The target is a transcription regulator TrmB N-terminal domain-containing protein from the TACK group.

Target sequence: MAKAANIKRKIQEEELLQILKEKGPLTRTELMEITGVPRTTLYDKLVKLILKGKVRKVPVKGNGRGRPKVYYEVVS

Starting nanobody, numbered sequentially along its chain: QVQLQESGGGLVQAGGSLRLSCAASGTTISNNIMGWYRQAPGKERELVAGITSGGRALYADSVKSRFTISRDNAKNTVYLQMNSLKPEDTAVYYCAAYDERGYYGLYWGQGTQVTVSS

A model of the two together, with the target as the first chain:
Amino acid sequence: MAKAANIKRKIQEEELLQILKEKGPLTRTELMEITGVPRTTLYDKLVKLILKGKVRKVPVKGNGRGRPKVYYEVVS
Amino acid sequence: QVQLQESGGGLVQAGGSLRLSCAASGTTISNNIMGWYRQAPGKERELVAGITSGGRALYADSVKSRFTISRDNAKNTVYLQMNSLKPEDTAVYYCAAYDERGYYGLYWGQGTQVTVSS
Repeated sequence: MAKAANIKRKIQEEELLQILKEKGPLTRTELMEITGVPRTTLYDKLVKLILKGKVRKVPVKGNGRGRPKVYYEVVS
Repeated sequence: QVQLQESGGGLVQAGGSLRLSCAASGTTISNNIMGWYRQAPGKERELVAGITSGGRALYADSVKSRFTISRDNAKNTVYLQMNSLKPEDTAVYYCAAYDERGYYGLYWGQGTQVTVSS
């Protein structure tokens, strides 16, 4: 029987940045779907990238109602 | 009117310690990602430490294990405890706040000078 290893999915900041360069802007949910990385791990990495000035939060294109979605994109 | 005021900087010998404070008004620090940055003359401003709205600390590799970010929500104040200081830590240190809930920019303090003598 092959062993099952329950290893939490991890992502490096550079890998996350590359995904955003190639496919952004993306929401955290979309990043989770692409990467399989838990939302909280993605958040920690996004926070570091935002604070390093490499990623920014982007306002939702508004229809003027409801809670805006937050997208993440690379800083050009 | 978000305002951030840093304090606690000064001159210290290598190997010494300083504690920086950042008092915030016009915002509640627990609703923000808070950061400490530094800028040495002729260099770009760099991230030193961050603390998420949930209280998780994040550090630049260069200061990991020597610096500790913390906060006191009751005083609306963020701290940077700096131990084992080195001359290369000499810089102006800035506090910043980033709106967790959808505002898309950093609010900056005025900065406080830290000078580490050899």

All structures and effects described here come from computation, and none has been measured in an experiment.

The M34V variant is built from the starting design, its parent, and is predicted to be the weaker binder. Met34, in CDR1, has no lasting contact with the target, so no lost contact explains this. With valine there, the complex cannot be modelled reliably, and the parent stays.

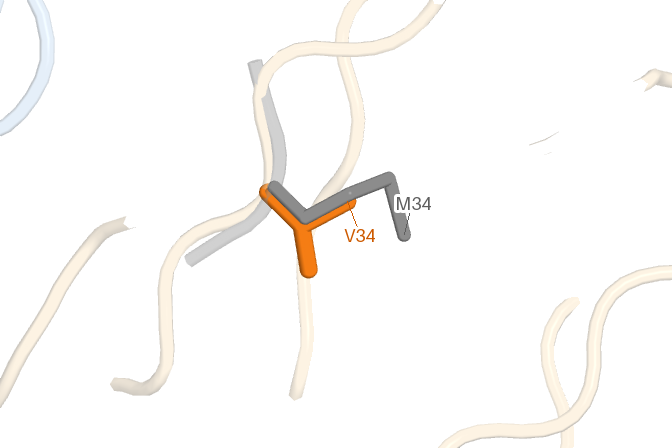
M34V laid onto the parent's pose, with the old side chain gray and the new one orange; target residues, blue in close-ups, are too distant to appear. Here and below, any dashes link polar atoms that lie close in one sampled model; the discussion ignores those that don't recur across predictions.

With L58P introduced, predicted affinity holds about steady. Leu58, in CDR2, rests against the target's helical Val47 and Lys48, and proline touches these plus Asp44. The nanobody shifts, adding contacts with Lys48 and Tyr43, but its Ile33 leaves Val47 and its Tyr98 leaves the target's Lys57. Gains and losses seem to cancel, and leucine remains.

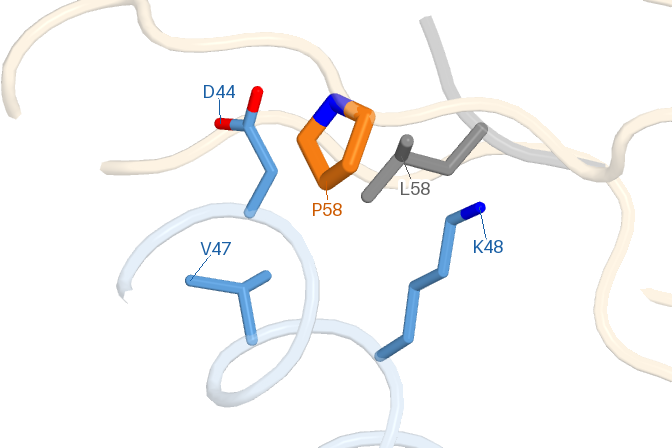
L58P with the target's Asp44, Val47 and Lys48.

For predicted binding, S53D/Y59S is harmful. In the parent's CDR2, Ser53 grazes the target's Tyr43, and the backbone of Tyr59 hydrogen-bonds to the target's Lys48. The variant has no dependable pose, so the new charge at 53 and the lost ring at 59 cannot be judged separately. Neither swap is kept.

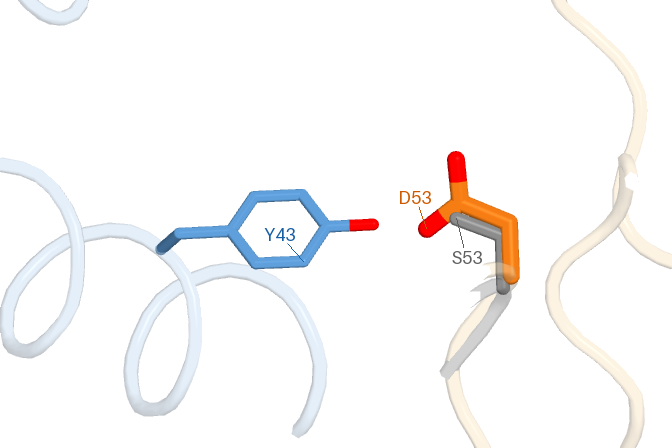
S53D laid onto the parent's pose, beside the target's Tyr43.

Carrying I33S, the binder is expected to attach less firmly. Ile33, in CDR1, lies against the target's Val47 and Leu51, a hydrophobic patch on the helix. Small, polar serine probably cannot cover that patch, although its placement is uncertain. Isoleucine stays.

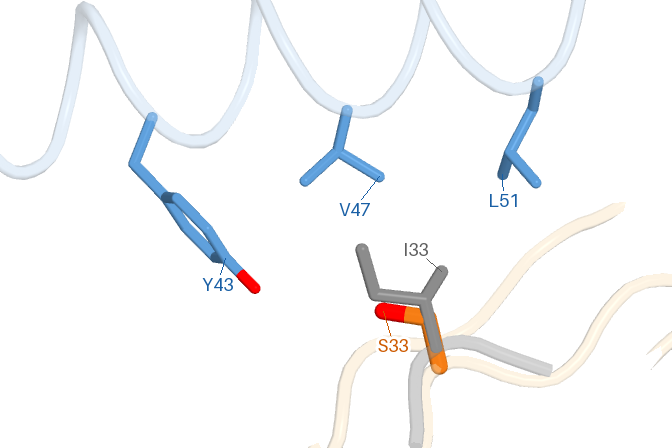
I33S laid onto the parent's pose, with the target's Tyr43, Val47 and Leu51.

When it comes to L58F, modelled binding gets better. Phenylalanine keeps leucine's contacts with the target's Val47 and Lys48 and also reaches Leu51. Its broad ring plausibly buries more of the helix's nonpolar face, including the hydrocarbon stem of the lysine. This design becomes the parent.

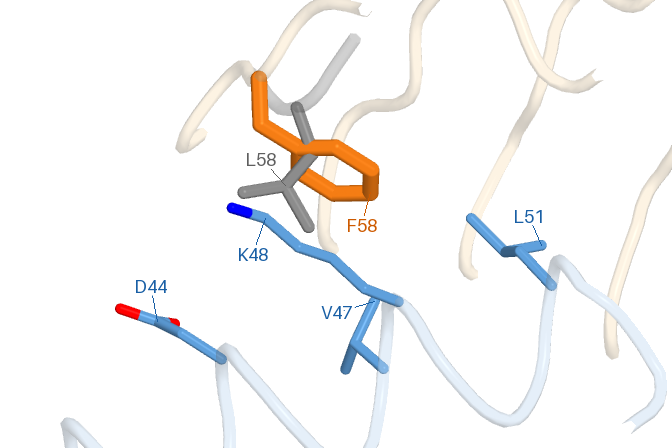
L58F with the target's Asp44, Val47, Lys48 and Leu51.

The G50N variant, built from that parent, is predicted to be a far weaker binder. Gly50, in CDR2, just brushes the target's Leu51, and the asparagine variant finds no convincing pose. A likely reading is that glycine leaves room for the helix, whereas asparagine crowds a polar amide against a greasy surface. Glycine is retained.

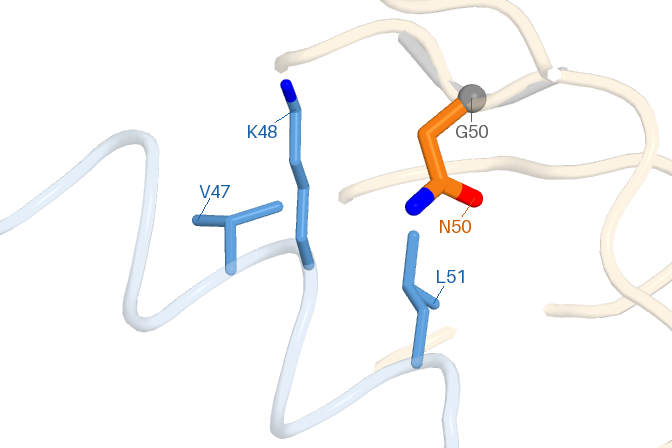
G50N laid onto the parent's pose, with the target's Val47, Lys48 and Leu51.

With F58I/Y104E introduced, computed affinity falls. Ile58 still meets the target's Val47 and Lys48 but no longer reaches Leu51. In CDR3, Tyr104 leans on the target's Lys57, while glutamate makes no stable contact despite its complementary charge. The binder's Glu100 also loses its salt bridge to Lys57. Either swap could be responsible, and both are dropped.

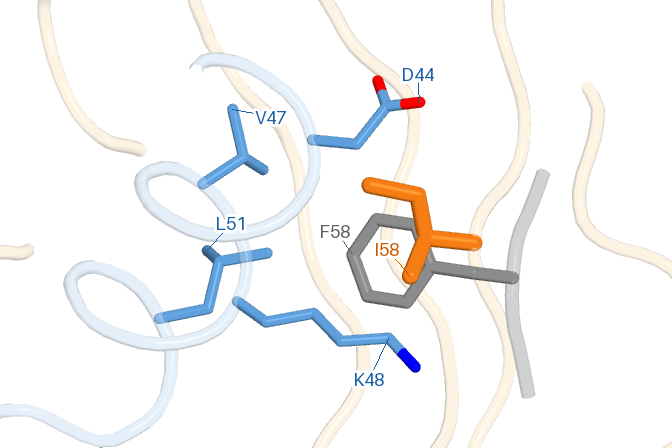
F58I with the target's Asp44, Val47, Lys48 and Leu51.

For modelled binding, R56H/Y98L is detrimental. The parent's Arg56, in CDR2, forms a salt bridge with the target's Asp44. Its Tyr98, in CDR3, nestles against the target's Ile50 and Lys57 and hydrogen-bonds to the Lys57 backbone. Histidine is shorter and mostly neutral, and leucine has no hydroxyl, so both interactions may suffer. The variant's pose is too uncertain to confirm this, and the parent stands.

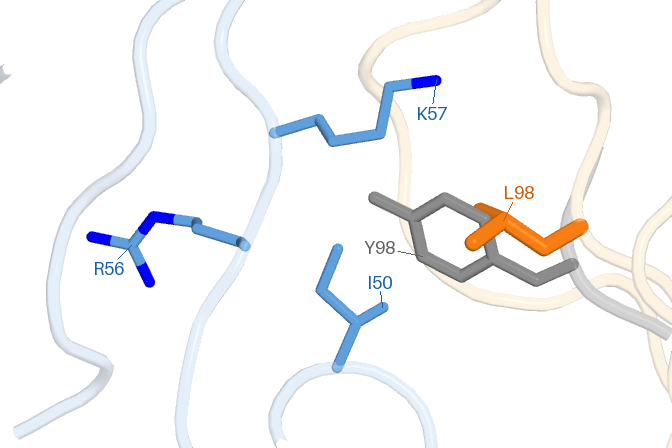
Y98L with the target's Ile50, Arg56 and Lys57.

Carrying R56G, the binder is predicted to hold the target less firmly. Glycine has no side chain to pair with the target's Asp44, and no trustworthy pose emerges. This lone swap suggests that the salt bridge helps anchor CDR2, though added loop flexibility could also matter. Arginine stays.

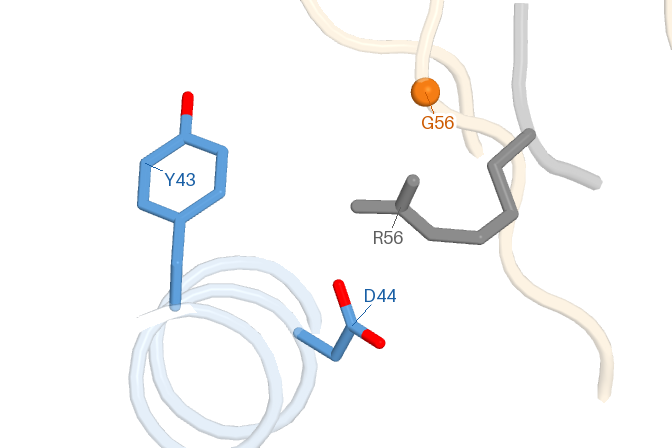
R56G with the target's Tyr43 and Asp44.

As for R101Y/G102I, predicted binding improves. Neither CDR3 position touches the target consistently before or after, and the binder's Tyr98 even loses its hydrogen bond to the backbone of the target's Lys57. The contacts therefore do not explain the gain. Both swaps pass into the new parent.

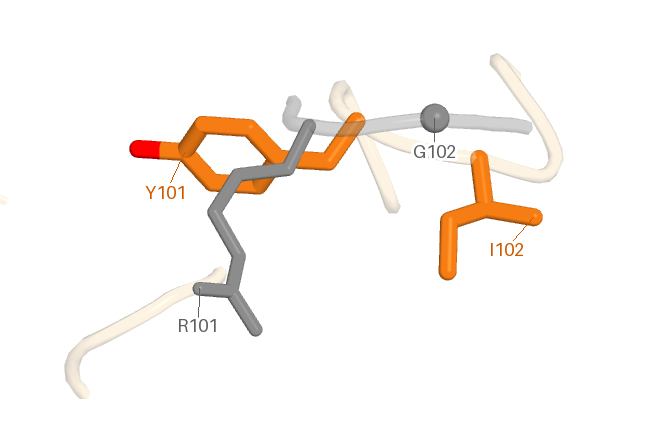
R101Y/G102I, with no target residue near enough to draw.

The M34V variant is now built from this parent, and is predicted to be the stronger binder. Valine only skims the target's Leu51, where methionine had no regular contact. In CDR3, Tyr98 regains its hydrogen bond to the target's Lys57 backbone, and Tyr103 replaces Tyr104 against that lysine. The effect is probably indirect, and since the same swap hurt the starting design, it appears to depend on the surrounding sequence. Val34 is carried forward.

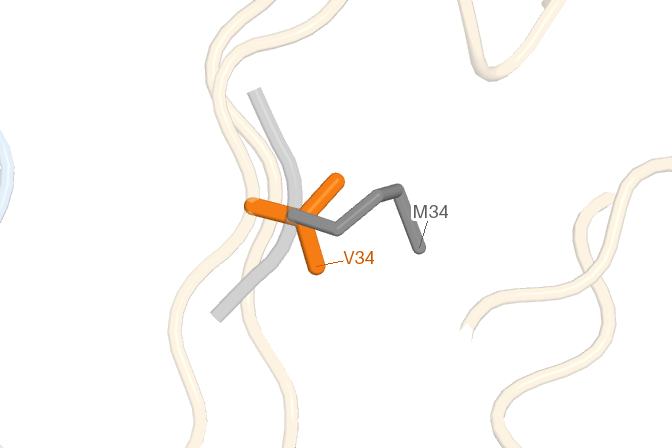
M34V, with no target residue within drawing range.

With E100D/Y103V introduced, expected affinity drops. The parent's Glu100 lies against the target's Tyr43 and hydrogen-bonds to it, while holding Lys57 through a backbone hydrogen bond and a salt bridge. The shorter aspartate keeps only the salt bridge. Val103 gives up tyrosine's contact with Lys57, and the binder's Tyr104 settles against the target's Arg56. Shortening these side chains seems to cost reach, though the blame cannot be divided. The parent is unchanged.

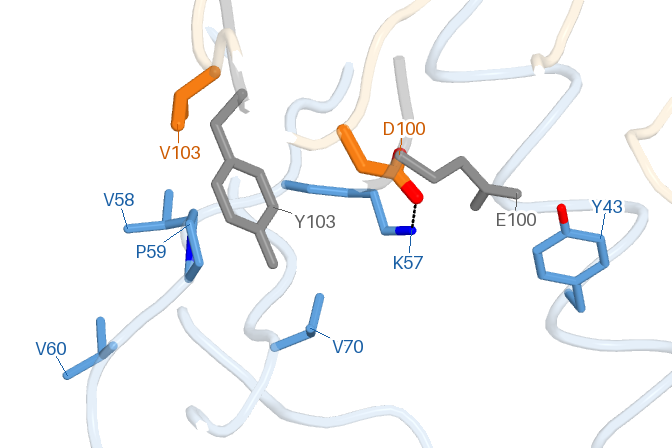
E100D/Y103V with the target's Tyr43, Lys57, Val58, Pro59, Val60 and Val70.

For computed binding, S53T/I102G is beneficial. Thr53 preserves the hydrogen bond that serine makes to the target's Tyr43 in this parent. The restored Gly102 lightly touches the target's Lys57 and Pro59, where isoleucine had no firm contact. The binder's Tyr101 now lies against Arg67 and Pro68 in a target loop, and its Arg56 sits closer against Asp44, while Glu100 loses Tyr43 and its salt bridge to Lys57. Glycine may let CDR3 bend toward that loop, but neither swap is tested alone. This design becomes the parent.

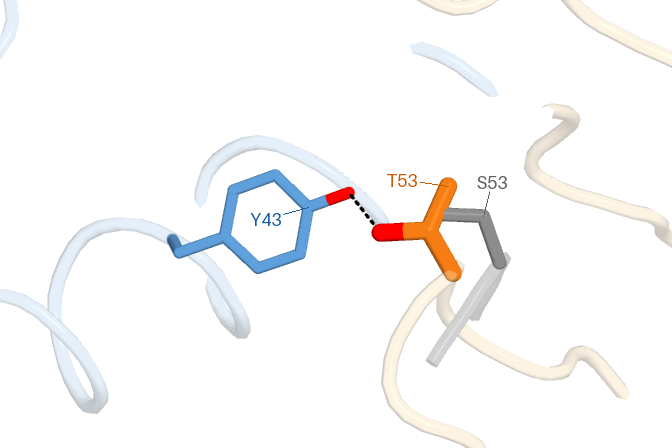
S53T beside the target's Tyr43.

Carrying Y101E, the binder is expected to attach far less firmly. Tyrosine's contacts with the target's Arg67 and Pro68 vanish, and glutamate forms no lasting replacement, even with arginine as a possible partner. The binder's Glu100 recovers its hydrogen bond to Tyr43, which does not compensate. The site seems to favor a flat ring over an opposite charge, and Tyr101 stays.

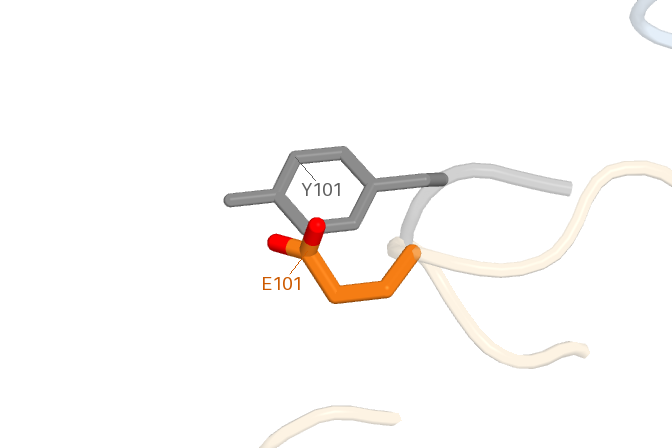
Y101E with the parent laid onto the new pose and no target residue close enough to show.

When it comes to R56Y, predicted binding gets worse. Arginine both rests on the target's Asp44 and pairs with its charge, whereas tyrosine scarcely reaches it. The binder's Thr53 also loses its hydrogen bond to the target's Tyr43. Together with the glycine result, this suggests that bulk cannot replace positive charge here, and arginine is kept.

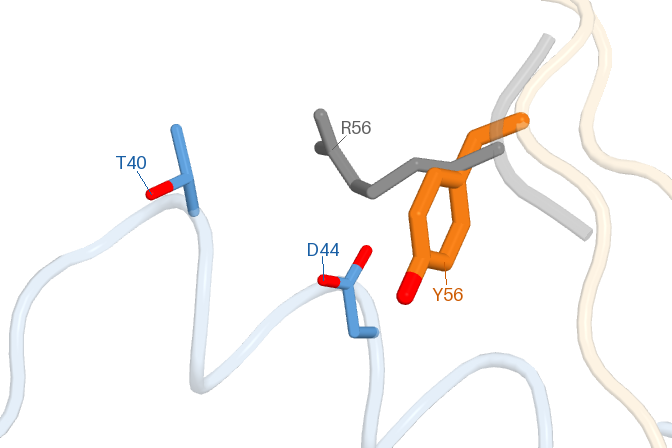
R56Y with the target's Thr40 and Asp44.

The I33M variant, built from the same parent, is predicted to be neither clearly stronger nor weaker. Methionine covers the target's Val47 and Leu51, as isoleucine does, and extends to Ile50. Its greater flexibility may offset the added contact. Given the earlier result with serine, hydrophobic character seems to matter more than exact shape. Ile33 remains.

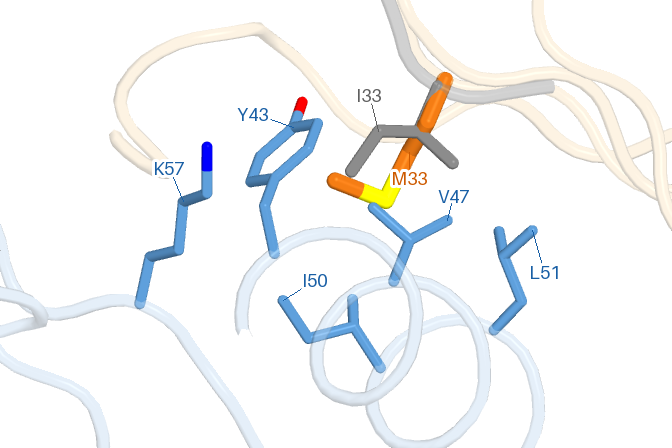
I33M with the target's Tyr43, Val47, Ile50, Leu51 and Lys57.

With F58V/Y101E introduced, modelled affinity falls sharply. Val58 touches the target's Asp44 and Lys48 but abandons Val47 and Leu51, and Glu101 again fails to engage Arg67 and Pro68. Elsewhere the binder gains contacts with Lys48 but loses its hydrogen bond from Thr53 to Tyr43 and its contact from Tyr103 to Pro59, while Glu100 trades its backbone bond to Lys57 for simple contact. Y101E alone already causes a large predicted loss, so valine's share is unclear. Both swaps are discarded.

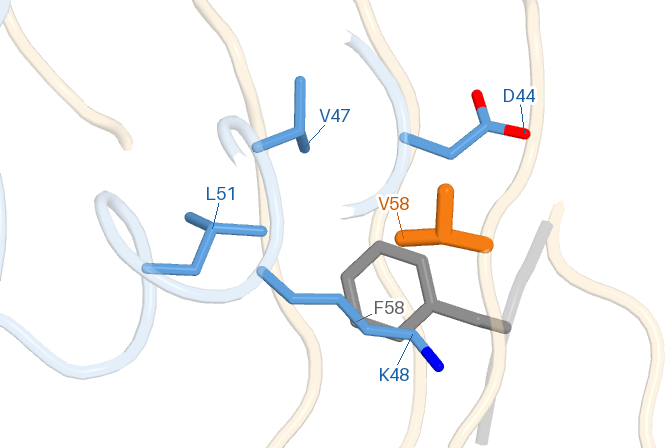
F58V with the target's Asp44, Val47, Lys48 and Leu51.

For predicted binding, F58M/E100L is very harmful. Met58 contacts the target's Asp44, Val47 and Lys48 but misses Leu51. Leu100 leans on the target's Lys57 without the backbone hydrogen bond that Glu100 makes. The binder's Tyr59 gains a backbone bond to Lys48, but its Tyr101 comes away from Arg67 and Pro68. Losing both aromatic contacts may explain the size of the drop, and the parent stays.

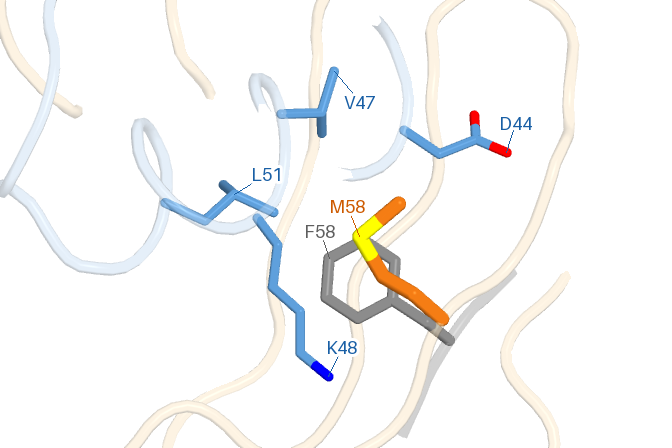
F58M with the target's Asp44, Val47, Lys48 and Leu51.

Carrying F58K/Y103K, the binder is predicted to grip far less firmly. In the parent, Phe58 covers the target's Val47, Lys48 and Leu51, and Tyr103 rests on its Pro59 and Pro68. The variant cannot be placed with confidence. Lysines probably suit these largely nonpolar sites poorly and may be repelled by the basic target, though their separate effects are unknown. Neither is adopted.

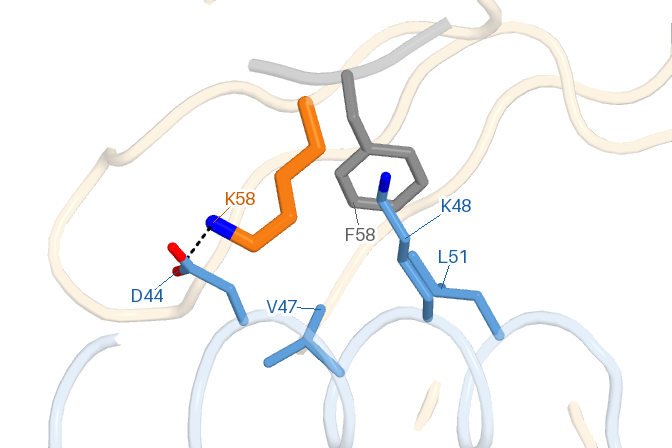
F58K with the target's Asp44, Val47, Lys48 and Leu51.

The best design overall carries M34V/S53T/L58F/R101Y, with position 102 back at glycine. It is predicted to bind far better than the starting nanobody, and its interface is modelled with confidence.

Final sequence: QVQLQESGGGLVQAGGSLRLSCAASGTTISNNIVGWYRQAPGKERELVAGITTGGRAFYADSVKSRFTISRDNAKNTVYLQMNSLKPEDTAVYYCAAYDEYGYYGLYWGQGTQVTVSS

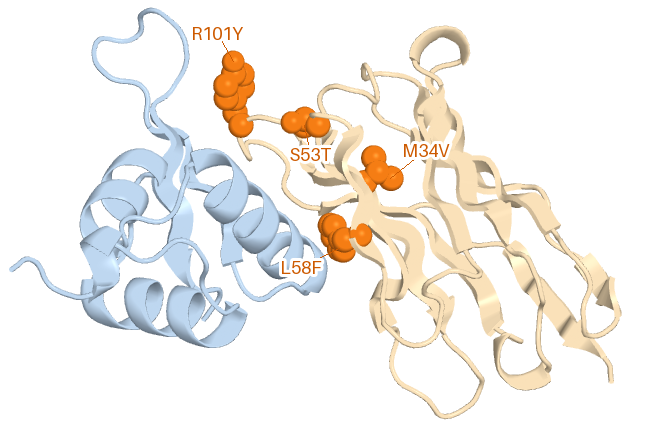
The whole final complex, with the target pale blue, the binder pale orange and the side chains that differ from the start as orange spheres.

The predictions favor a binder that covers the target's helix around Val47 and Leu51 with hydrophobic side chains. That means isoleucine or methionine at 33, phenylalanine at 58, and glycine leaving room at 50. The framework's Tyr37 and Leu47, never varied here, also contact Leu51, with Tyr37 hydrogen-bonding to its backbone. Earlier along the helix, the models favor the binder's Arg56 paired with Asp44, while its Thr52 lies against Tyr43 and Val47 and its Thr53 offers a hydroxyl to Tyr43.

In CDR3, the predictions favor aromatic rings along the target's strand and loop: Tyr98 on Ile50 and Lys57, Tyr101 on Arg67 and Pro68, and Tyr103 on Pro59 and Pro68. The binder's Glu100 adds a backbone hydrogen bond to Lys57, while Gly102 and Val34 may help indirectly, the latter only in a suitable background. The models argue against polar residues at 33 or 50, against giving up the positive charge at 56, and against trading these rings for smaller or charged side chains, even where the target offers an opposite charge nearby.